# A minibinder against a ProQ/FinO domain protein

An arginine on one target helix faced a row of acidic side chains on the starting minibinder. It belonged to a ProQ/FinO domain-containing protein from the Rhizobium/Agrobacterium group, whose binding site mixed basic and hydrophobic residues. Nothing was measured in a lab: the structures were computed, and every effect was judged from the predicted interface.

Target sequence: MTENSTTETSKPWRLSKGPITANAYDLKKAEAINALLGSPAGILPTSESDPILPFAIGLFETFKSRLRDDATPTQLRRATAIYTHAKNYLLACAQPDSMRHDIDGRPVAPVSEEDRLSSQLRFADILRSRKLLQTDASAQGDDAASRQPEPAAADAPQN

Starting binder: NYFGEDLSGMSLSELRELMGQVARDYIFRNNPELQRQFDEQFEAMDDEGLIDQWLMLFDASDISEEDYDAFIEVLDAFWDAMEEEQ

The two are predicted to dock like this:
């Protein structure tokens, strides 16, 4: 805490005072999902003030039932994978009180403790990778973990 | 495409090498230690591990919108190649 105040953002599950909101890349990823659907899904953000909401188990099948005639389940699977791997989606899942939501954005179940931990570890791995990619003065140190602790970004103390 | 490659018709093996080359020579270009660590891990990475690493690099890197679109194009080609082998 005292080294510098900027490192506090690496501990999101203790510090969340409100919803995790979408950034421009999250919106681009969410738009890619909505573009495959007959009408926009309420769970997906459409502006930078909108929250990132974890998906209910089985939500993919609900999305699939709403696909446009010219869209395929493969396109949907890819678009949802890109969205759910994003840093802010993982951060939303990682919160201690995180909930899964239906297609209208209504909470239906808590995110399991196992999935919260997995999301915390994957989020931390992204932050560690950002630190290790530092080529200018803007980045501060954070910790990170992957699904396996072996990715090239893990435990590189010099960077 | 943005990385100077025609992705259509590339095999899974060729796309895997392109993704490794982009990570090493573009993403890690200013960090020889990350290049070396990546090279050590790359050979052992299976296709799903490579996809997870690629997606993680999106959010770890300070990439432009142009680079984002190029990263998605490579990922889609890799997914296409994986599905064609099945």
């Amino acid at each position: 805490m005292t080294e510098n105040s900027t490192t506090e953002t690496s501990k999101p599950w203790r510090l969340s005072k409100g919803p995790i909101t979408a950034n421009a890349y999250d919106l681009k990823k969410a738009e890619a999902i909505n573009a495959l659907l007959g009408s926009p899904a309420g769970i997906l953000p459409t502006s930078e003030s909108d929250p990132i909401l974890p998906f209910a188990i089985g939500l993919f099948e609900t999305f699939k039932s709403r696909l446009r005639d010219d869209a395929t389940p493969t396109q949907l699977r890819r678009a949802t994978a890109i969205y759910t791997h994003a840093k802010n989606y993982l951060l939303a899942c990682a919160q201690p009180d995180s909930m899964r939501h239906d297609i209208d954005g209504r909470p239906v179940a808590p995110v399991s403790e196992e999935d919260r931990l997995s999301s915390q570890l994957r989020f931390a791995d992204i932050l560690r990778s950002r630190k290790l990619l530092q080529t200018d003065a803007s980045a501060q140190g954070d910790d990170a973990a992957s699904r396996q602790p072996e990715p090239a970004a893990a435990d590189a103390p010099q960077n | 495409n943005y990385f100077g490659e025609d992705l259509s018709g590339m095999s899974l093996s060729e796309l895997r090498e392109l993704m490794g080359q982009v990570a090493r020579d573009y993403i890690f270009r200013n960090n020889p230690e990350l290049q070396r660590q990546f090279d050590e891990q790359f050979e052992a990475m299976d296709d799903e591990g490579l996809i997870d690493q690629w997606l993680m690099l999106f959010d770890a890197s300070d990439i432009s919108e142009e680079d984002y679109d190029a990263f998605i194009e490579v990922l889609d080609a890799f997914w296409d190649a994986m599905e064609e082998e099945q």

That arginine, Arg78, met the binder's fourth helix. The third helix lay against target His85 and Ile126, while the first two approached target Leu132 and Leu133. Each round made substitutions in the incumbent, the best binder so far.

## The Leu132 and Leu133 patch

Round 1 made Asn31Glu + Leu34Trp. In a binder loop, Asn31 had hydrogen-bonded to the backbone of target Leu132, and Leu34 on helix 2 had touched both target leucines. The pair came out behind in the prediction. The binder shifted, Glu31 found no steady partner, and Trp34 reached only Leu132. Glutamate cannot donate a hydrogen bond as asparagine can, which may have contributed.

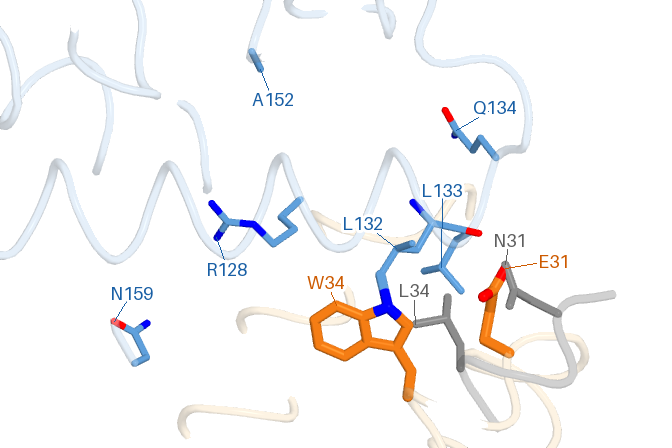
Asn31Glu + Leu34Trp near target Leu132 and Leu133, with old side chains gray, new ones orange and target residues blue. Throughout, dashed lines are the polar contacts of just the one model drawn; the description keeps to bonds found in a majority of the models.

Round 2 tried Asn31Lys + Met56Leu, changing the same asparagine and a helix 3 methionine that lay against target Asp125 and Ile126. Predicted affinity was higher, and this became the incumbent. In a shifted pose, Leu56 kept those partners, while Lys31 rested on target Leu133 and hydrogen-bonded to its backbone. Lysine's long stem and donor tip plausibly suited this patch, though either substitution could have helped.

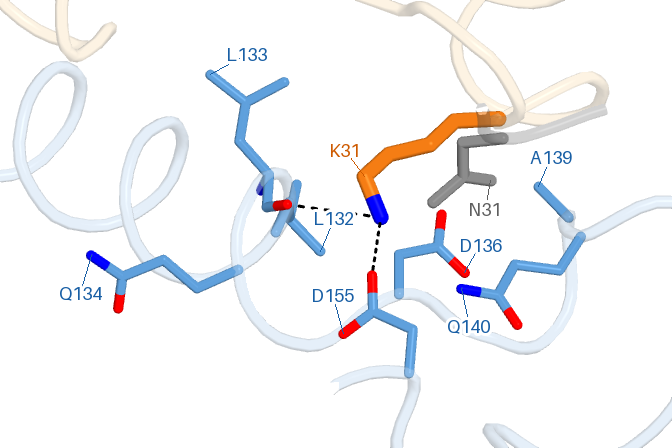
Asn31Lys near target Leu132, Leu133 and Gln134.

## Around Arg78 and Ile82

Round 3 brought Pro32Glu + Asp76Asn. Pro32 on helix 2 had no steady target contact, and Asp76 on helix 4 only grazed target Arg78. The design fell far behind in the prediction. No reliable pose emerged, so contacts could not explain the drop.

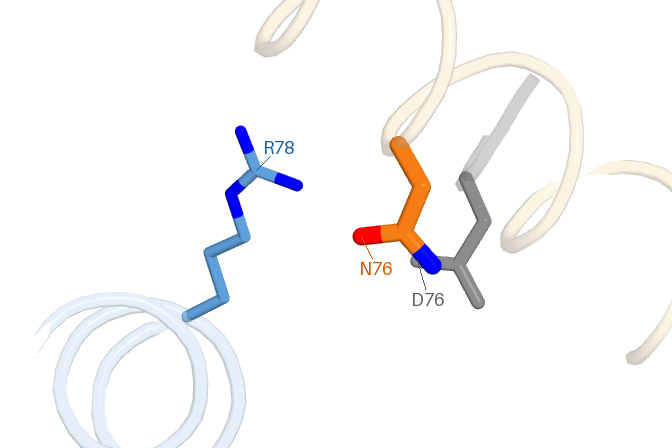
Asp76Asn beside target Arg78.

Round 4 paired Asp76Ile + Glu83Ser on helix 4, where Glu83 had formed a salt bridge with target Arg78. Predicted affinity was about level, and the incumbent stayed. As the pose shifted, Ile76 leaned on the arginine, Ser83 hydrogen-bonded to it, and binder Asp52 gained a salt bridge to target Arg122. These contacts may have offset the lost charges.

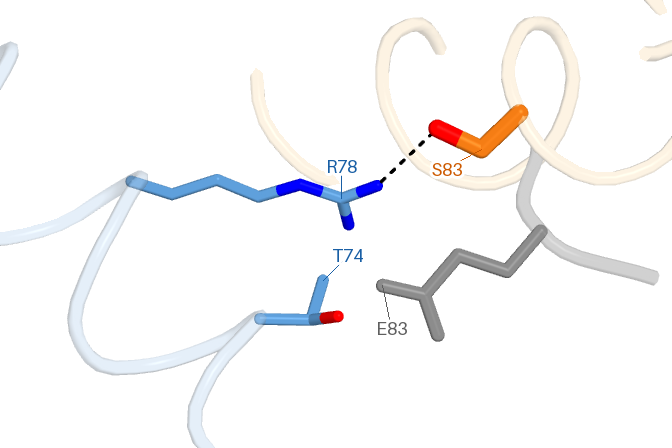
Glu83Ser with target Thr74 and Arg78.

In round 5, Leu55Ile + Glu83Asp altered that salt-bridging glutamate and a helix 3 leucine touching target Ile82 and His85. Predicted affinity was far lower. Asp83 kept the bridge, but Ile55 touched only His85. Isoleucine branches close to the backbone and may have fitted the helix poorly.

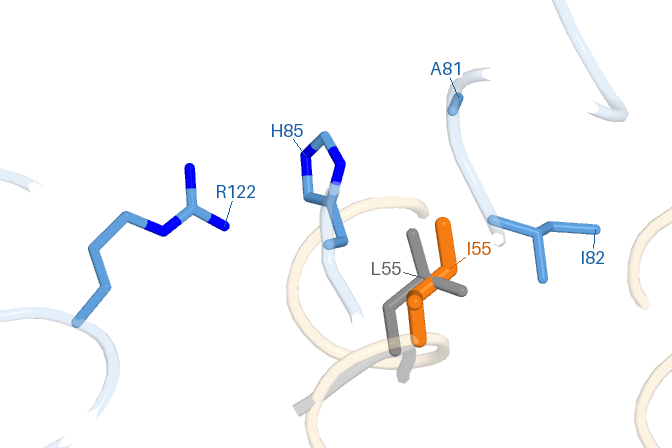
Leu55Ile among target Ala81, Ile82, His85 and Arg122.

## Between Lys29 and Lys87

Round 6 introduced Asp59Glu + Ile63Leu. Asp59 on helix 3 had formed a salt bridge with target Lys29, hydrogen-bonded to the Lys87 backbone and touched Ala86 and Ile126. The loop backbone at Ile63 had bonded to target Tyr25. This pair came out ahead in the prediction and was carried forward. Those polar links survived, and Glu59 now also lay against target His85. Its extra methylene perhaps improved the fit, although Leu63 may have contributed.

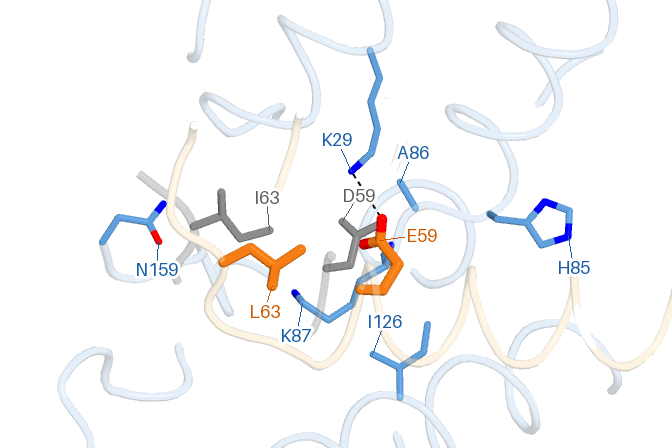
Asp59Glu + Ile63Leu, with target Lys29, His85, Ala86, Lys87 and Ile126.

## The Ile82 and Leu133 surfaces

Round 7 combined Lys31Leu + Trp79Val. Lys31 had rested on target Leu133, while Trp79 on helix 4 had spanned target Arg78, Ala81 and Ile82. The prediction put the variant far behind. Leu31 kept its partner in a shifted pose, but Val79 touched only Arg78, and binder Glu83 lost its salt bridge. Valine was probably too small to replace the indole ring.

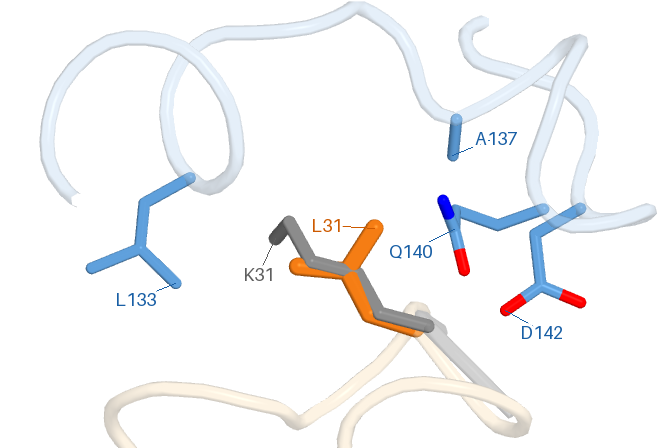
Lys31Leu near target Leu133, with the old binder laid onto the new pose.

Round 8, Ile27Leu + Trp79Glu, changed the same tryptophan and a helix 1 contact with target Leu133. Predicted affinity was much lower. Leu27 only brushed Leu133, Glu79 lay against Arg78 without forming a salt bridge, and binder Glu83 lost its own. An acid seemed a poor replacement for a broad hydrophobic surface, even beside an arginine.

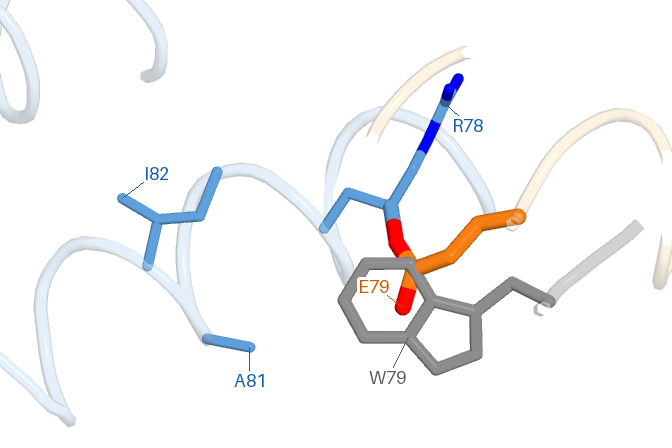
Trp79Glu facing target Arg78, Ala81 and Ile82.

## Along helix 3 and its partners

Round 9 made Ala60Leu + Ser61Gln. Ala60 had sat against target Ser129 and Arg130, with Ser61 in the following loop skimming Arg130 and Leu133. The variant came out behind in the prediction. Leu60 reached target Ile126, Ser129 and Leu133, but binder Asp52, Leu56 and Phe58 each lost contacts. The added bulk may have nudged helix 3 out of place.

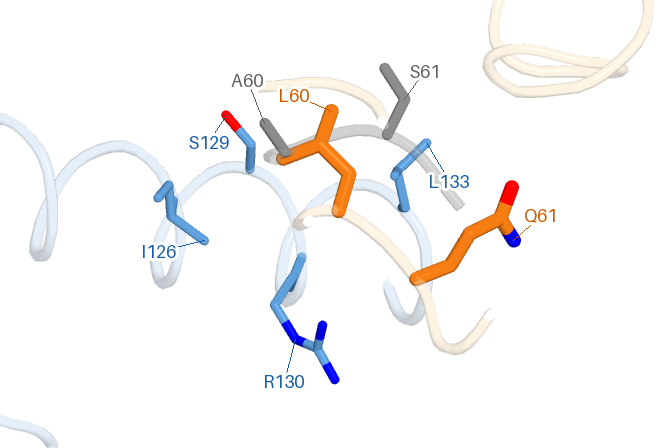
Ala60Leu + Ser61Gln against target Ile126, Ser129, Arg130 and Leu133.

In round 10, Leu55Pro + Asp80Glu replaced a leucine now touching only target His85 and a helix 4 aspartate salt-bridged to target Arg78. Predicted affinity was far lower. Both contacts persisted, but the pose moved, parting binder Leu56 from target Asp125 and binder Phe58 from target Lys29. Proline lacks a backbone hydrogen-bond donor and likely distorted helix 3.

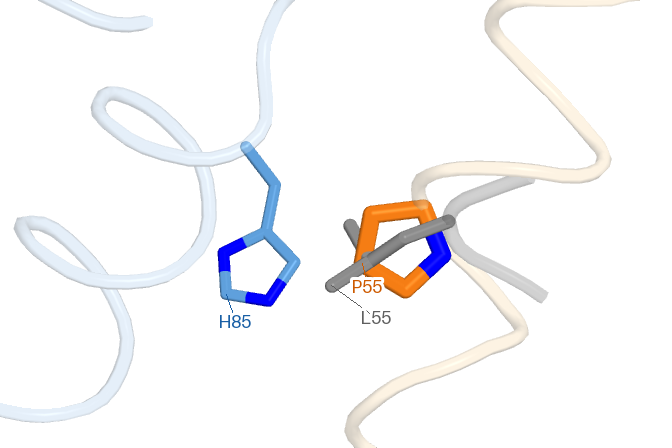
Leu55Pro beside target His85, with the old binder laid onto the new pose.

Round 11 tested Glu59Asp + Asp80Asn, changing the acids paired with target Lys29 and Arg78, respectively. The prediction placed it behind the incumbent. Asp59 held Lys29 but lost His85 and the Lys87 backbone, while Asn80 made only a hydrogen bond to Arg78. Shorter reach and lost charge could both have mattered.

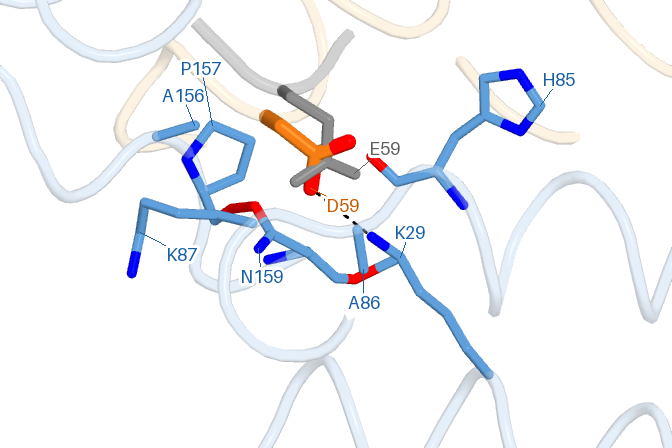
Glu59Asp with target Lys29, His85, Ala86 and Lys87.

## The binder's loops and the Ser129 face

Round 12 made Lys31Leu + Ser64Thr at loop positions that had touched target Leu133 and grazed target Tyr25, respectively. Predicted affinity was essentially unchanged, leaving the incumbent in place. Leu31 met target Leu133 and Asp136, and Thr64 still only skimmed Tyr25. Leucine thus seemed tolerable at 31, pointing to Trp79Val as the likelier problem in round 7.

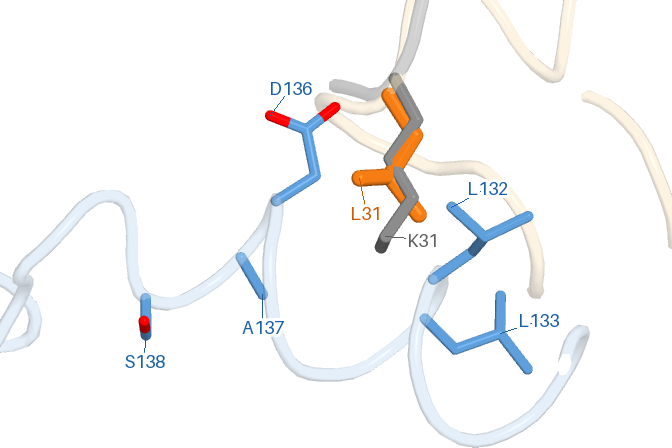
Lys31Leu near target Leu132, Leu133 and Asp136.

Round 13 joined Ala60Leu + Trp79Phe, replacing the alanine against target Ser129 and Arg130 and the tryptophan across target Arg78, Ala81 and Ile82. It came out far behind in the prediction. The pose shifted, Leu60 met Ile126 and Ser129, and Phe79 retained only Arg78. The drop exceeded that of round 9, which shared Ala60Leu, suggesting that even phenylalanine covered too little.

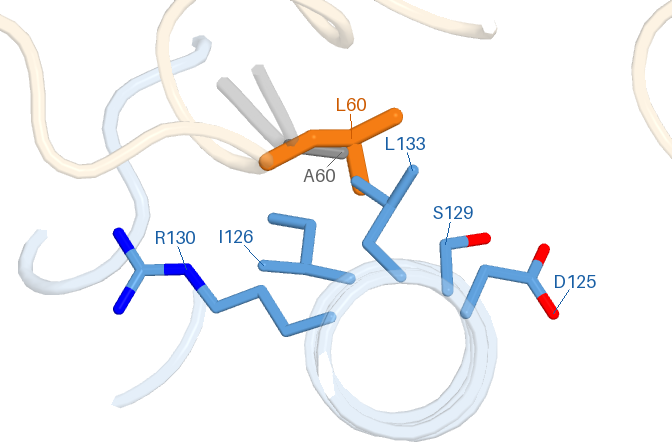
Ala60Leu with target Asp125, Ile126, Ser129, Arg130 and Leu133.

## The Lys29 contact

Round 14 tried Leu56Met + Glu59Asn. Leu56 had lain across target Arg122, Asp125 and Ile126, while Glu59 linked target Lys29 with the Lys87 backbone. Predicted affinity was much lower. Met56 kept only Ile126, and Asn59 hydrogen-bonded to Lys29 and the His85 backbone. Losing the salt bridge and some packing probably hurt.

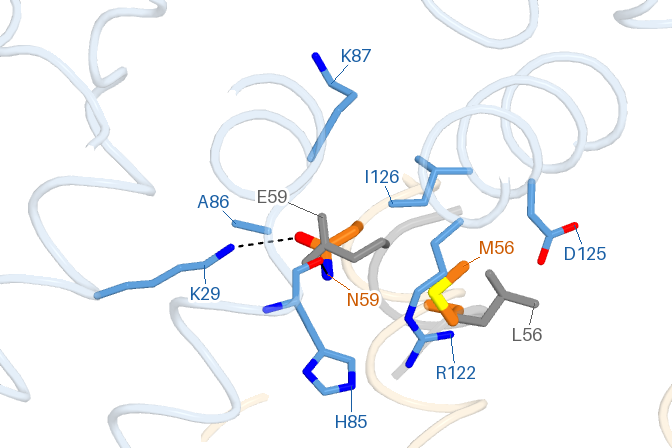
Leu56Met + Glu59Asn amid target Lys29, His85, Lys87, Arg122, Asp125 and Ile126.

In round 15, Glu59Gln + Glu83Phe replaced the glutamates paired with target Lys29 and Arg78. The result was far behind in the prediction. In a shifted pose, Gln59 kept the Lys87 backbone bond but lost Lys29, and Phe83 scarcely reached target Thr74. Since glutamine matches glutamate in length, charge appeared to matter at 59, though Phe83 may have shared the cost.

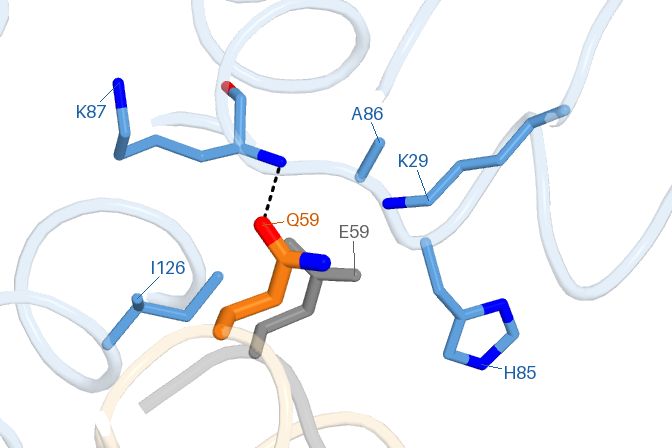
Glu59Gln near target Lys29, His85, Ala86, Lys87 and Ile126.

## Helices 2 and 4

Round 16 combined Leu34Ala + Glu83Trp, removing a leucine on target Leu132 and the glutamate bridging to target Arg78. Predicted affinity was lower. Ala34 still touched Leu132 and gained a backbone hydrogen bond to target Asp136, while Trp83 settled on target Thr74 and Arg77. These gains apparently did not repay the lost bridge and the lost packing of binder Phe58 and Leu75.

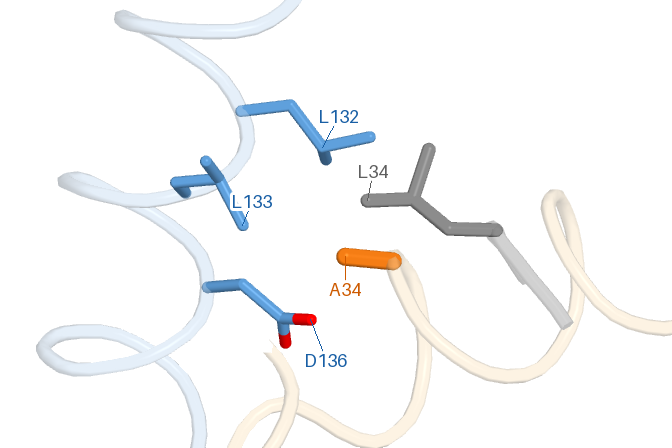
Leu34Ala with target Leu132, Leu133 and Asp136.

Round 17 made Glu33Arg + Glu73Arg, on helices 2 and 4, where neither glutamate had a steady target contact. The pair came out ahead in the prediction and became the incumbent. Neither arginine found a steady partner, so contacts did not explain the gain. Reduced charge repulsion within this very acidic binder was one possibility.

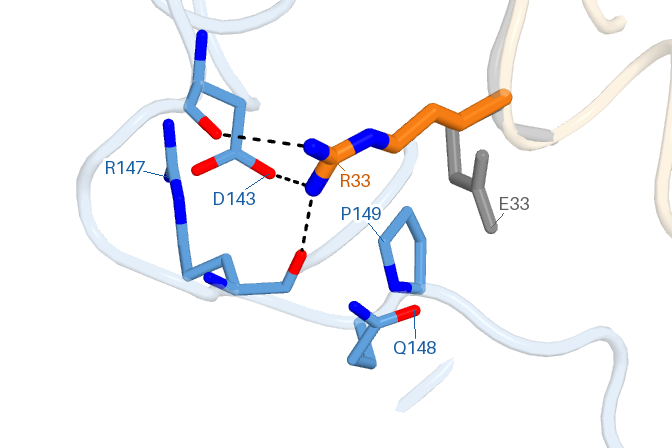
Glu33Arg with target Asp143, Arg147, Gln148 and Pro149, the old binder laid onto the new pose.

## The whole interface

The best design carried Asn31Lys + Glu33Arg + Met56Leu + Asp59Glu + Ile63Leu + Glu73Arg. It came out far ahead of the start in the prediction, with a confidently modelled interface.

Final binder: NYFGEDLSGMSLSELRELMGQVARDYIFRNKPRLQRQFDEQFEAMDDEGLIDQWLLLFEASDLSEEDYDAFIRVLDAFWDAMEEEQ

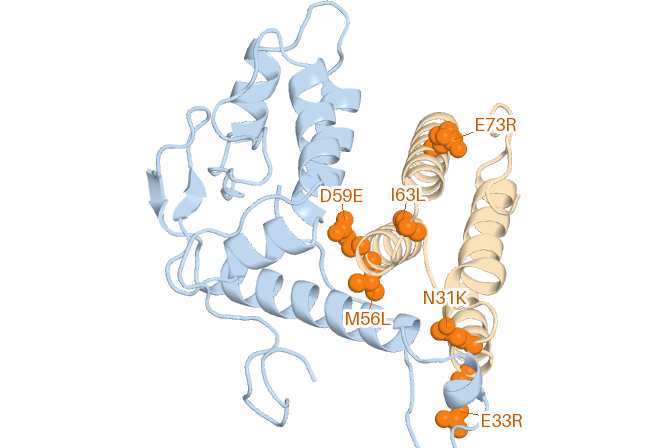
The final complex, with the target pale blue, the binder pale orange and side chains differing from the start as orange spheres.

Because substitutions came in pairs, preferences at single positions remained inferences. The predictions favored glutamate at binder position 59, reaching target Lys29 and the Lys87 backbone, and tryptophan at 79, covering target Arg78 and Ile82. They also favored leucines at 55 and 56, against target His85 and Ile126, and a small alanine at 60. Binder Ile27, Phe28 and Leu34 covered the target's leucine patch, where lysine or leucine served at 31. Acids at binder 76, 80 and 83 paired with target Arg78, although isoleucine at 76 with serine at 83 was tolerated.

The predictions argued against smaller residues at binder position 79, neutral amides at 59, isoleucine or proline at 55, added bulk at 60, and aromatic rings at 83.